Q: The target is a DUF6916 domain-containing protein from Gammaproteobacteria.

Target sequence: MDSYNFRNLTSIIGEKITVTDKQGNQVQLTLSSVTKNKIDGEQWEAFTASYIGSDGFHIPQGTYSFKHELFGEKQLFLVPNSQTSYETVVTRERANLAEA

Starting nanobody binder, numbered sequentially: QVQLQESGGGLVQAGGSLRLSCAASGRNFRELIIGWFRQAPGKEREFVAAVFLLSDFTYNADSVKGRFTISRDNAKNTVSLQMNSLKPEDTAVYYCAAGRGLRRLREGAAYWGQGTQVTVSS

The two are predicted to dock like this:
């Protein structure tokens, strides 16, 4: 089960997430909200996480390492919405629970 | 240092409504999750609802879903709890509280108000 999921992220809204680029530069973003997307359901896990940065930096669109103790490390595509706000979108097929 | 001050408590008939308010001030209080807890006589304090001042995020306990609405007014630095369809079971002291993130608010908030009494008569 992927620990970067809707339930885990909801529990850490207001906490800081470390975002690292390929050169090792790090900034912290604050997780500000998590919203389920329209296709979220029994077959698909789909949600958007929103993040707030600061005026001291701006992160261009791209893929970065996101780290937090609750979910570990995840490579995510980040899209800026403004000078200081960003989002990531997850869409993935849910794990099959048909087991013994 | 963050300071929280509740207001709006009182006596109301069952089925009625009340609106509680929490004024927040202090250093960096807008980076906190702010919410409400309540404690009825002889019971443990329970989480009611929370809001993040920097976003549209809100979260309600199941026991109050559909009846209570938490909101924020960033211009006045207040958080409000609109309580509708009140029941005698909602009688409690209501506390405003704040913490860094939702789980820390729920597990051990760093800042607390003094509380405001809500009494719902049958």
């Amino acid at each position: 089960m992927d620990s970067y999921n809707f339930r885990n992220l909801t529990s850490i809204i207001g906490e800081k997430i470390t975002v690292t680029d390929k050169q090792g530069n790090q900034v912290q973003l604050t997780l500000s909200s998590v919203t389920k997307n329209k296709i979220d359901g029994e077959q698909w896990e789909a949600f958007t996480a929103s993040y707030i940065g600061s005026d001291g930096f701006h992160i261009p669109q791209g893929t970065y390492s996101f780290k937090h103790e609750l979910f570990g490390e995840k490579q995510l595509f980040l899209v800026p919405n403004s000078q200081t706000s960003y989002e990531t979108v997850v869409t993935r097929e849910r794990a099959n629970l048909a087991e013994a | 240092q963050v300071q929280l001050q509740e207001s709006g408590g009182g006596l109301v008939q069952a089925g009625g409504s009340l609106r509680l308010s929490c004024a927040a001030s202090g250093r960096n209080f807008r980076e906190l999750i702010i919410g409400w807890f309540r404690q009825a006589p002889g019971k443990e304090r329970e989480f009611v609802a929370a809001v993040f001042l920097l976003s549209d995020f809100t979260y309600n306990a199941d026991s109050v879903k559909g009846r209570f609405t938490i909101s924020r007014d960033n211009a006045k630095n207040t958080v409000s709890l609109q309580m509708n369809s009140l029941k005698p079971e909602d009688t409690a002291v209501y506390y405003c509280a704040a913490g860094r993130g939702l789980r820390r608010l729920r597990e051990g908030a760093a800042y607390w108000g003094q509380g405001t009494q809500v009494t719902v008569s049958s």

A: The structures and binding changes discussed here are all computed by a model, not measured.

Q: How is predicted binding affected by L102→I in the binder?

A: Very negatively. Binder L102, in CDR3, rests against target T10 and forms a backbone-to-backbone hydrogen bond with target I13. With isoleucine, the model finds no reliable placement for the binder. Branching right beside the backbone may crowd this close approach. The starting design remains the incumbent.

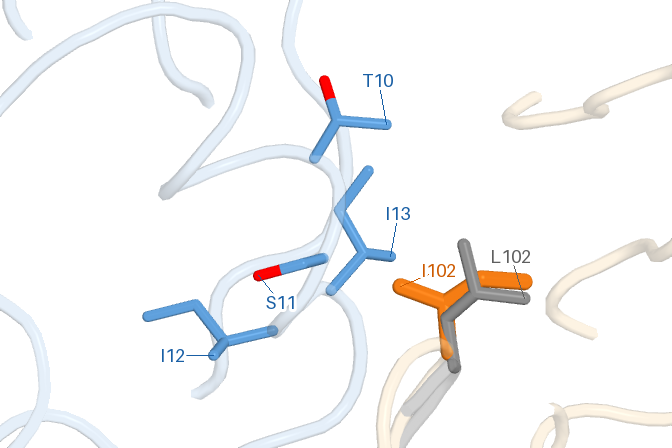
L102→I is shown near target T10, S11, I12 and I13, with the old side chain gray, the new one orange and target residues blue. These views use one predicted model apiece and draw its polar contacts as dashes; the text follows the consensus of the predictions, so the two can differ.

Q: Could L54→F cost the binder some of its grip?

A: Yes, the predicted grip loosens sharply. Binder L54, in CDR2, only grazes target I52, and the phenylalanine variant has no dependable bound structure. A light contact need not mean spare room, and the rigid ring may be too bulky. The incumbent stays.

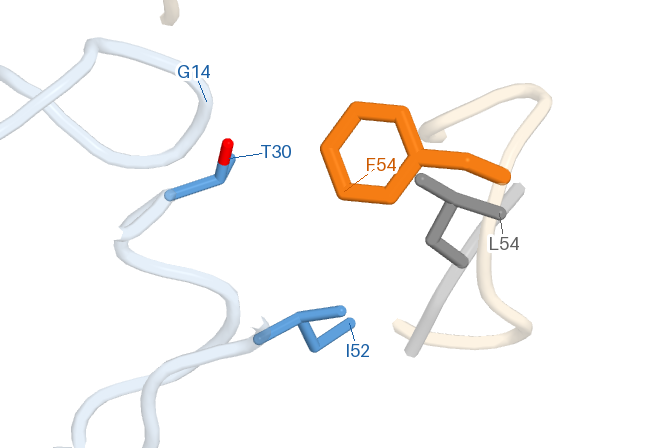
L54→F is shown with target G14, T30 and I52.

Q: Is binding impaired by G101→S + G108→N?

A: Not at all; the model has it greatly enhanced. In CDR3, binder G101 merely brushes target I13, G14 and E15, whereas serine lies against E15 and hydrogen-bonds to it, as suits a small hydroxyl beside an acidic residue. Binder position 108 makes no lasting contact before or after. In CDR2, F57 trades target T10 for S33, and Y59 takes up T10.

The new hydrogen bond is a plausible cause, but neither substitution is tested alone. Both carry forward in the new incumbent.

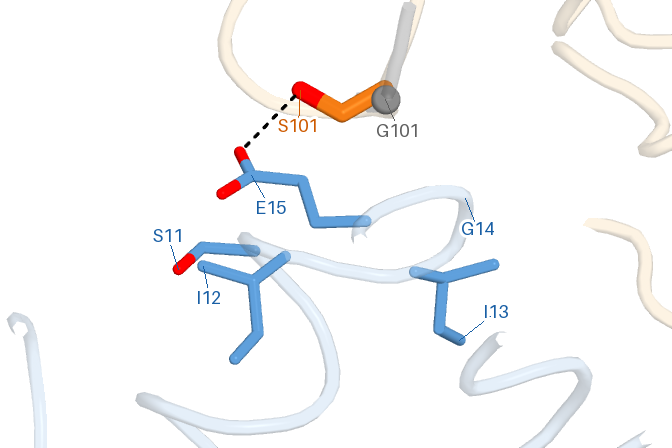
G101→S is shown with target S11, I12, I13, G14 and E15.

Q: Does F52→S + Y59→S impair binding to the target?

A: Yes, computed binding is badly impaired. Binder F52 spreads across target I13, G14, T30 and S32, while serine just skims S32. Binder Y59 loses its hold on target T10. Although binder F57 picks up T10 and S101 picks up target I12, this apparently cannot replace two aromatic rings in CDR2. Their shares of the loss are unknown, and the pair is dropped.

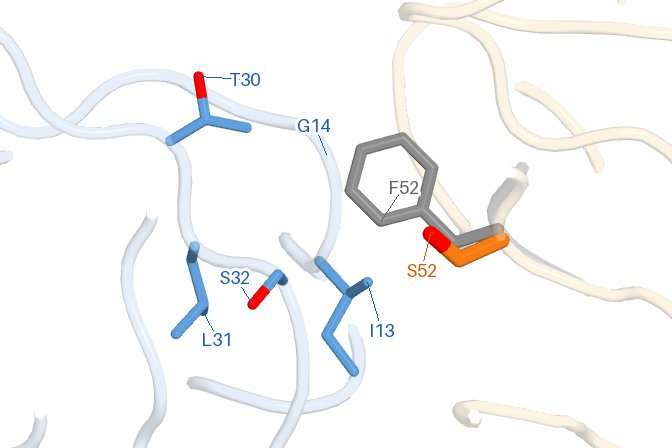
F52→S is shown with target I13, G14, T30, L31 and S32.

Q: What's the binding outcome of S101→Y?

A: A large predicted reduction. Binder S101 sits against target E15 and hydrogen-bonds to it, but with tyrosine no trustworthy complex emerges. Tyrosine also has a hydroxyl, though at the far end of a large ring, so this spot probably needs a small residue. Serine stays.

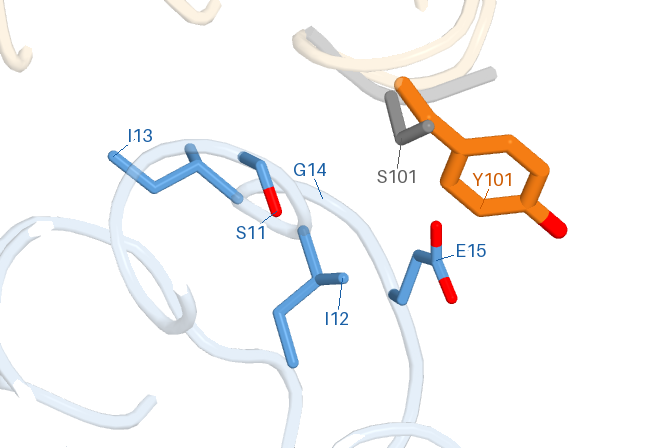
S101→Y is shown with target S11, I12, I13, G14 and E15.

Q: Does T58→R make the binder stick better?

A: Yes, it improves predicted binding. Neither threonine nor arginine at this CDR2 position keeps in steady touch with the target, so the contacts don't explain the gain. R58 joins the incumbent.

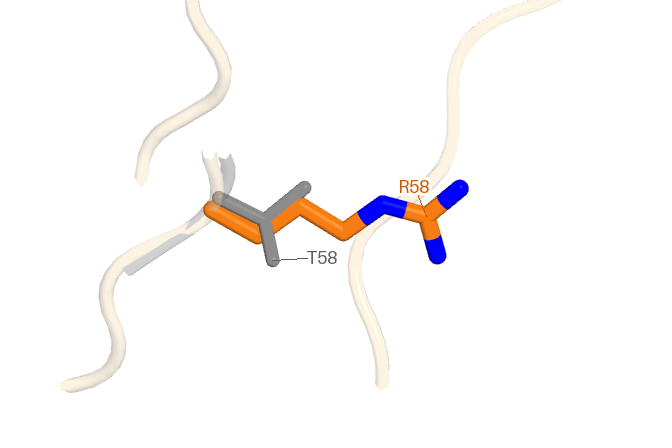
T58→R is shown with no target residue near enough to be drawn.

Q: How is binding affected by I33→L?

A: Positively, in the model. Both side chains at this CDR1 position lean on target I13, a hydrophobic loop residue, and binder L102 now also reaches target S11. Leucine keeps the size and greasiness of isoleucine but moves the branch outward, which may give a more comfortable fit. L33 carries forward in the new incumbent.

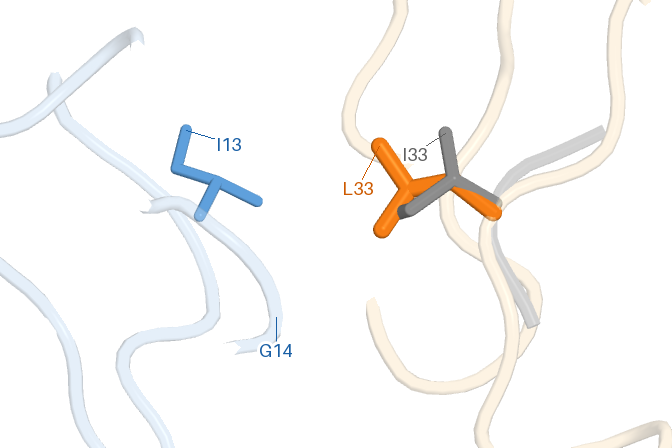
I33→L is shown with target I13 and G14.

Q: Could L102→T loosen the binder's grip?

A: Yes, the modelled grip is far weaker. Binder L102 lies along target T10 and S11. Threonine keeps the S11 contact and the backbone pairing with target I13, and even adds hydrogen bonds to the backbone of T10 and I13. However, it gives up the packing against T10, and binder L33 leaves I13.

The extra hydrogen bonds seem a poor trade for leucine's nonpolar fit. Threonine also shares isoleucine's branching beside the backbone, a possible common cause. Leucine stays.

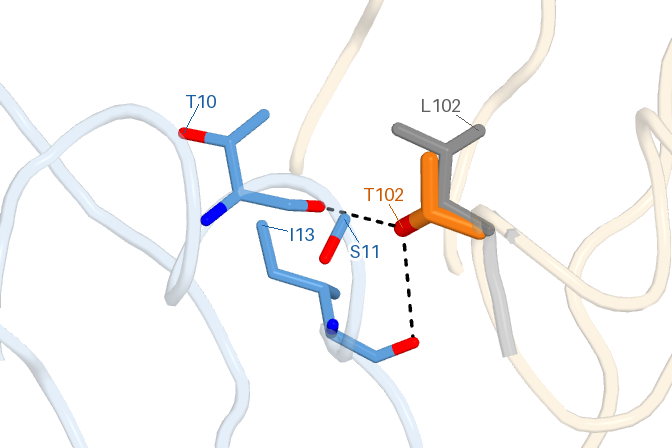
L102→T is shown with target T10, S11 and I13.

Q: Is binding impaired by F57→H?

A: Yes, severely, according to the prediction. Binder F57 spans target I13 and S33, while histidine holds only S33. Binder Y59 takes up I13, but L33 loses it. A smaller, more polar ring is probably a poorer partner for the hydrophobic side chain of I13. The incumbent is unchanged.

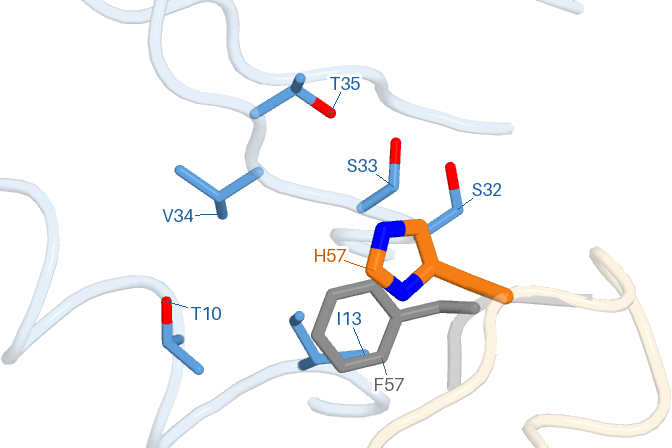
F57→H is shown with target T10, I13, S32, S33 and V34.

Q: Does L33→Q impair binding to this target?

A: Yes, predicted binding falls steeply. Binder L33 nestles against target I13, and glutamine replaces that packing with a hydrogen bond to the I13 backbone. As at binder position 102, a polar bond appears not to repay lost nonpolar contact. L33 is kept.

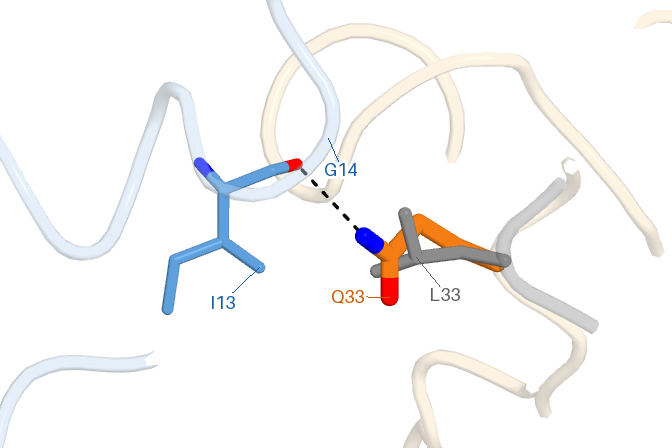
L33→Q is shown with target I13 and G14.

Q: What's the binding outcome of F52→M + L54→E?

A: A large computed reduction. Of the patch that binder F52 covers, methionine retains only target S32, giving up I13, G14 and T30. Glutamate at binder position 54 grazes target I52 as leucine does, and binder F57 shifts from target S33 to T10. Losing the flat ring may matter, as may putting a charge near hydrophobic I52, but this step cannot separate them. Neither is kept.

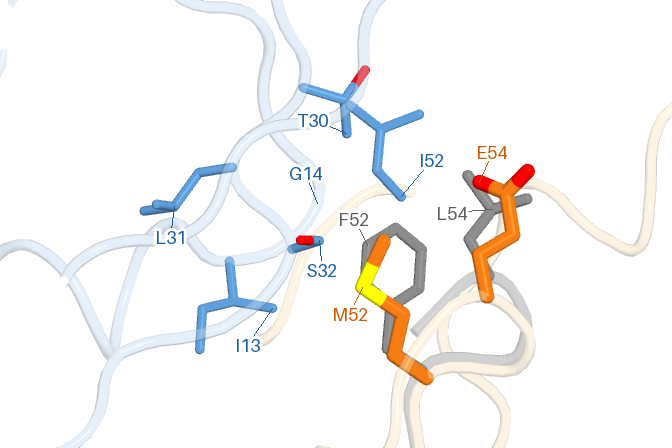
F52→M + L54→E is shown with target I13, G14, T30, S32 and I52.

Q: Does L54→W make the binder stick better?

A: No, it makes predicted binding much worse. Leucine's faint contact with target I52 gives way to a complex the model cannot settle on. Phenylalanine has the same effect, which strengthens the inference that large rings don't fit here. The incumbent holds.

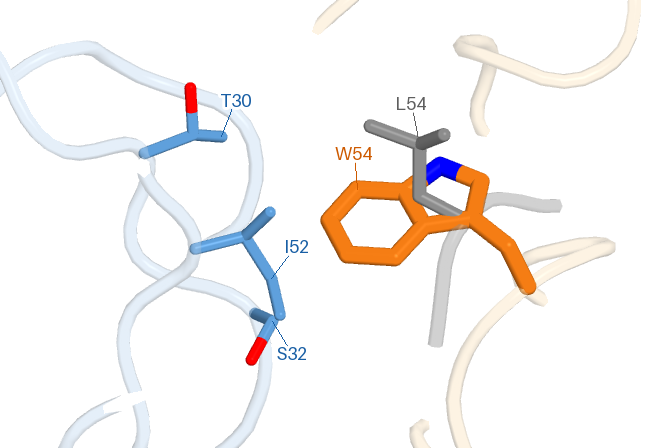
L54→W is shown with target T30, S32 and I52.

Q: How is binding affected by F52→N + L102→N?

A: Very negatively, the model predicts. The pair removes the binder's ring over target I13, G14, T30 and S32, along with its leucine against target T10 and S11. No credible bound arrangement remains from which to read new contacts. Short polar amides probably replace these nonpolar surfaces poorly, though either substitution could be responsible. Both are discarded.

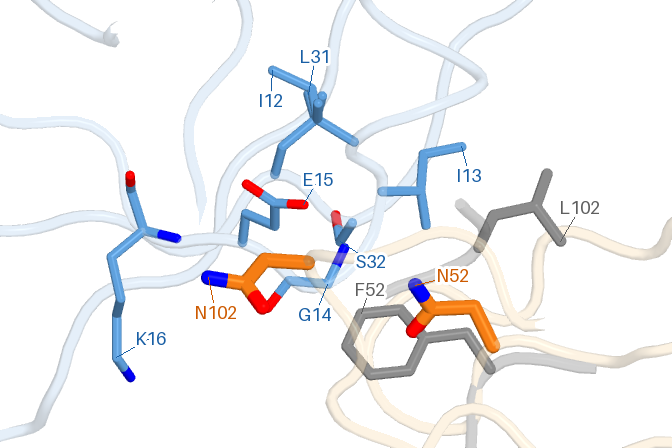
F52→N + L102→N is laid onto the incumbent's pose near target I12, I13, G14, E15, L31 and S32.

Q: Could F52→L cost the binder some grip?

A: Yes, a great deal of its predicted grip. Leucine still meets target I13 and S32 but misses G14 and T30, and binder L33 slips off I13. This step changes binder F52 alone, and it suggests that being hydrophobic is not enough. A broad, flat ring seems suited to lying over G14, which has no side chain, while reaching the neighbouring strand residues. F52 stays.

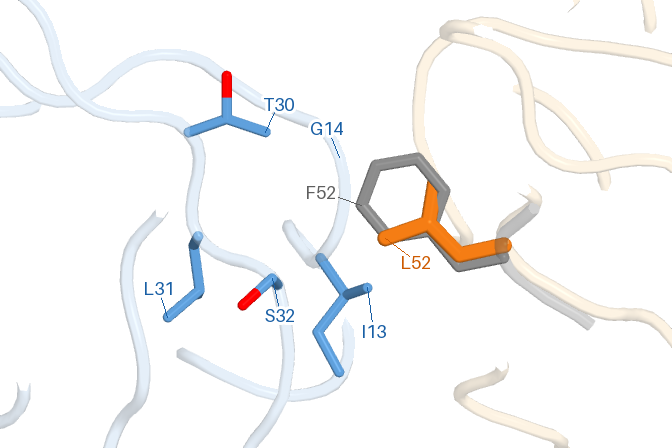
F52→L is shown with target I13, G14, T30, L31 and S32.

Q: Is binding impaired by L33→M + L54→S?

A: Yes, the model has it strongly impaired. Methionine still rests on target I13, serine still brushes target I52, and binder F57 adds target T10, so the contacts offer no clear explanation. Methionine's flexibility or serine's smaller nonpolar surface could contribute. The incumbent keeps both leucines.

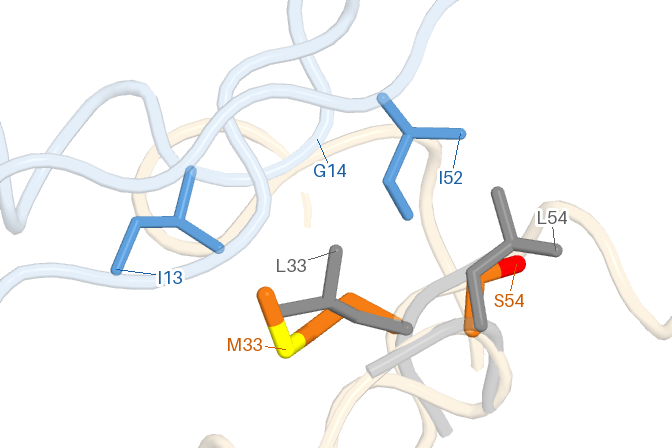
L33→M + L54→S is shown with target I13, G14 and I52.

Q: Does F57→G impair binding of this nanobody?

A: Yes, expected binding drops heavily. Glycine keeps neither of the ring's contacts with target I13 and S33. Binder Y59 moves from target T10 to I13, and binder L102 loses target S11. Together with the histidine result, this suggests that the position needs a large nonpolar side chain, which may also keep its neighbours in place. F57 remains.

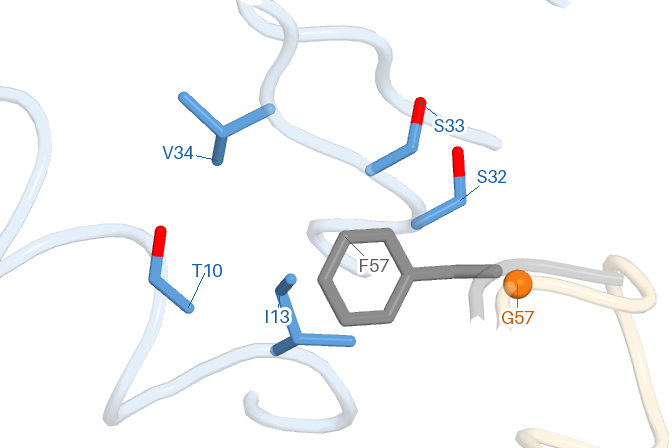
F57→G is shown with target T10, I13, S32, S33 and V34.

Q: What's the binding outcome of S55→H + L102→S?

A: A large reduction in predicted binding. In the incumbent, binder S55 in CDR2 tucks against target S32 and hydrogen-bonds to its backbone, while L102 covers target T10 and S11. The variant cannot be placed with any certainty. Histidine may be too large and serine too small, but their effects are not separated. The pair is rejected.

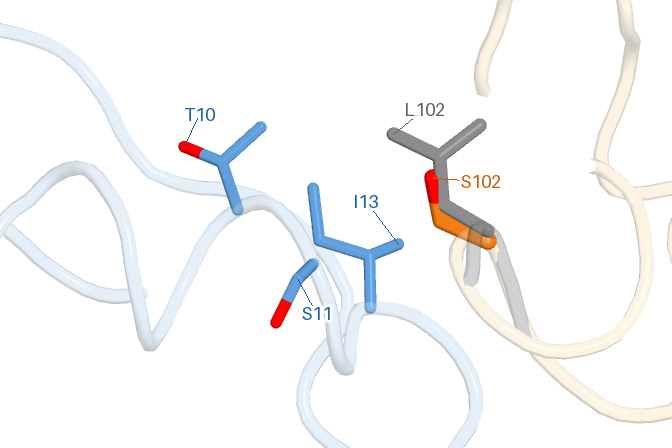
L102→S is shown with target T10, S11 and I13.

Q: Which design comes out best overall?

A: The incumbent carrying I33→L + T58→R + G101→S + G108→N. It is predicted to bind far better than the start, and its interface is modelled with confidence.

Its sequence is: QVQLQESGGGLVQAGGSLRLSCAASGRNFRELLIGWFRQAPGKEREFVAAVFLLSDFRYNADSVKGRFTISRDNAKNTVSLQMNSLKPEDTAVYYCAAGRSLRRLRENAAYWGQGTQVTVSS

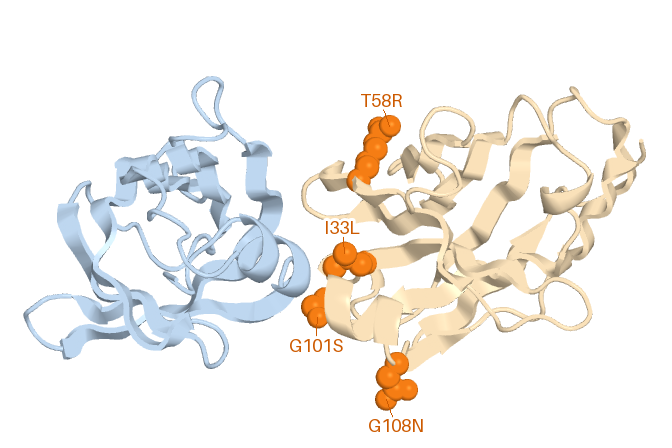
The whole final complex has the target in pale blue, the binder in pale orange and the side chains that differ from the start as orange spheres.

Q: What does this target want from a binder?

A: The predictions favor close nonpolar packing around target I13, supplied by binder L33, F52 and F57. Leucine does best of the residues tried at 33. Phenylalanine at 52 extends the cover to target G14, T30 and S32, and at 57 to target S33, while binder Y59 meets target T10.

In CDR3, they favor leucine at 102, lying against the target's helical T10 and S11 and pairing backbones with I13. Binder R103 pairs backbones with target S11, rests on S11 and I12, and forms salt bridges with target E15 and E69, though it is never varied. Small hydroxyl side chains appear to suit binder 101, beside target E15, and binder 55, beside target S32. R58 helps for reasons the contacts don't reveal, and N108 has no separately established role.

The predictions argue against large rings at binder 54 and 101, branching beside the backbone at 102, smaller or more polar replacements for F52 and F57, and trading the nonpolar packing at 33 or 102 for hydrogen bonds.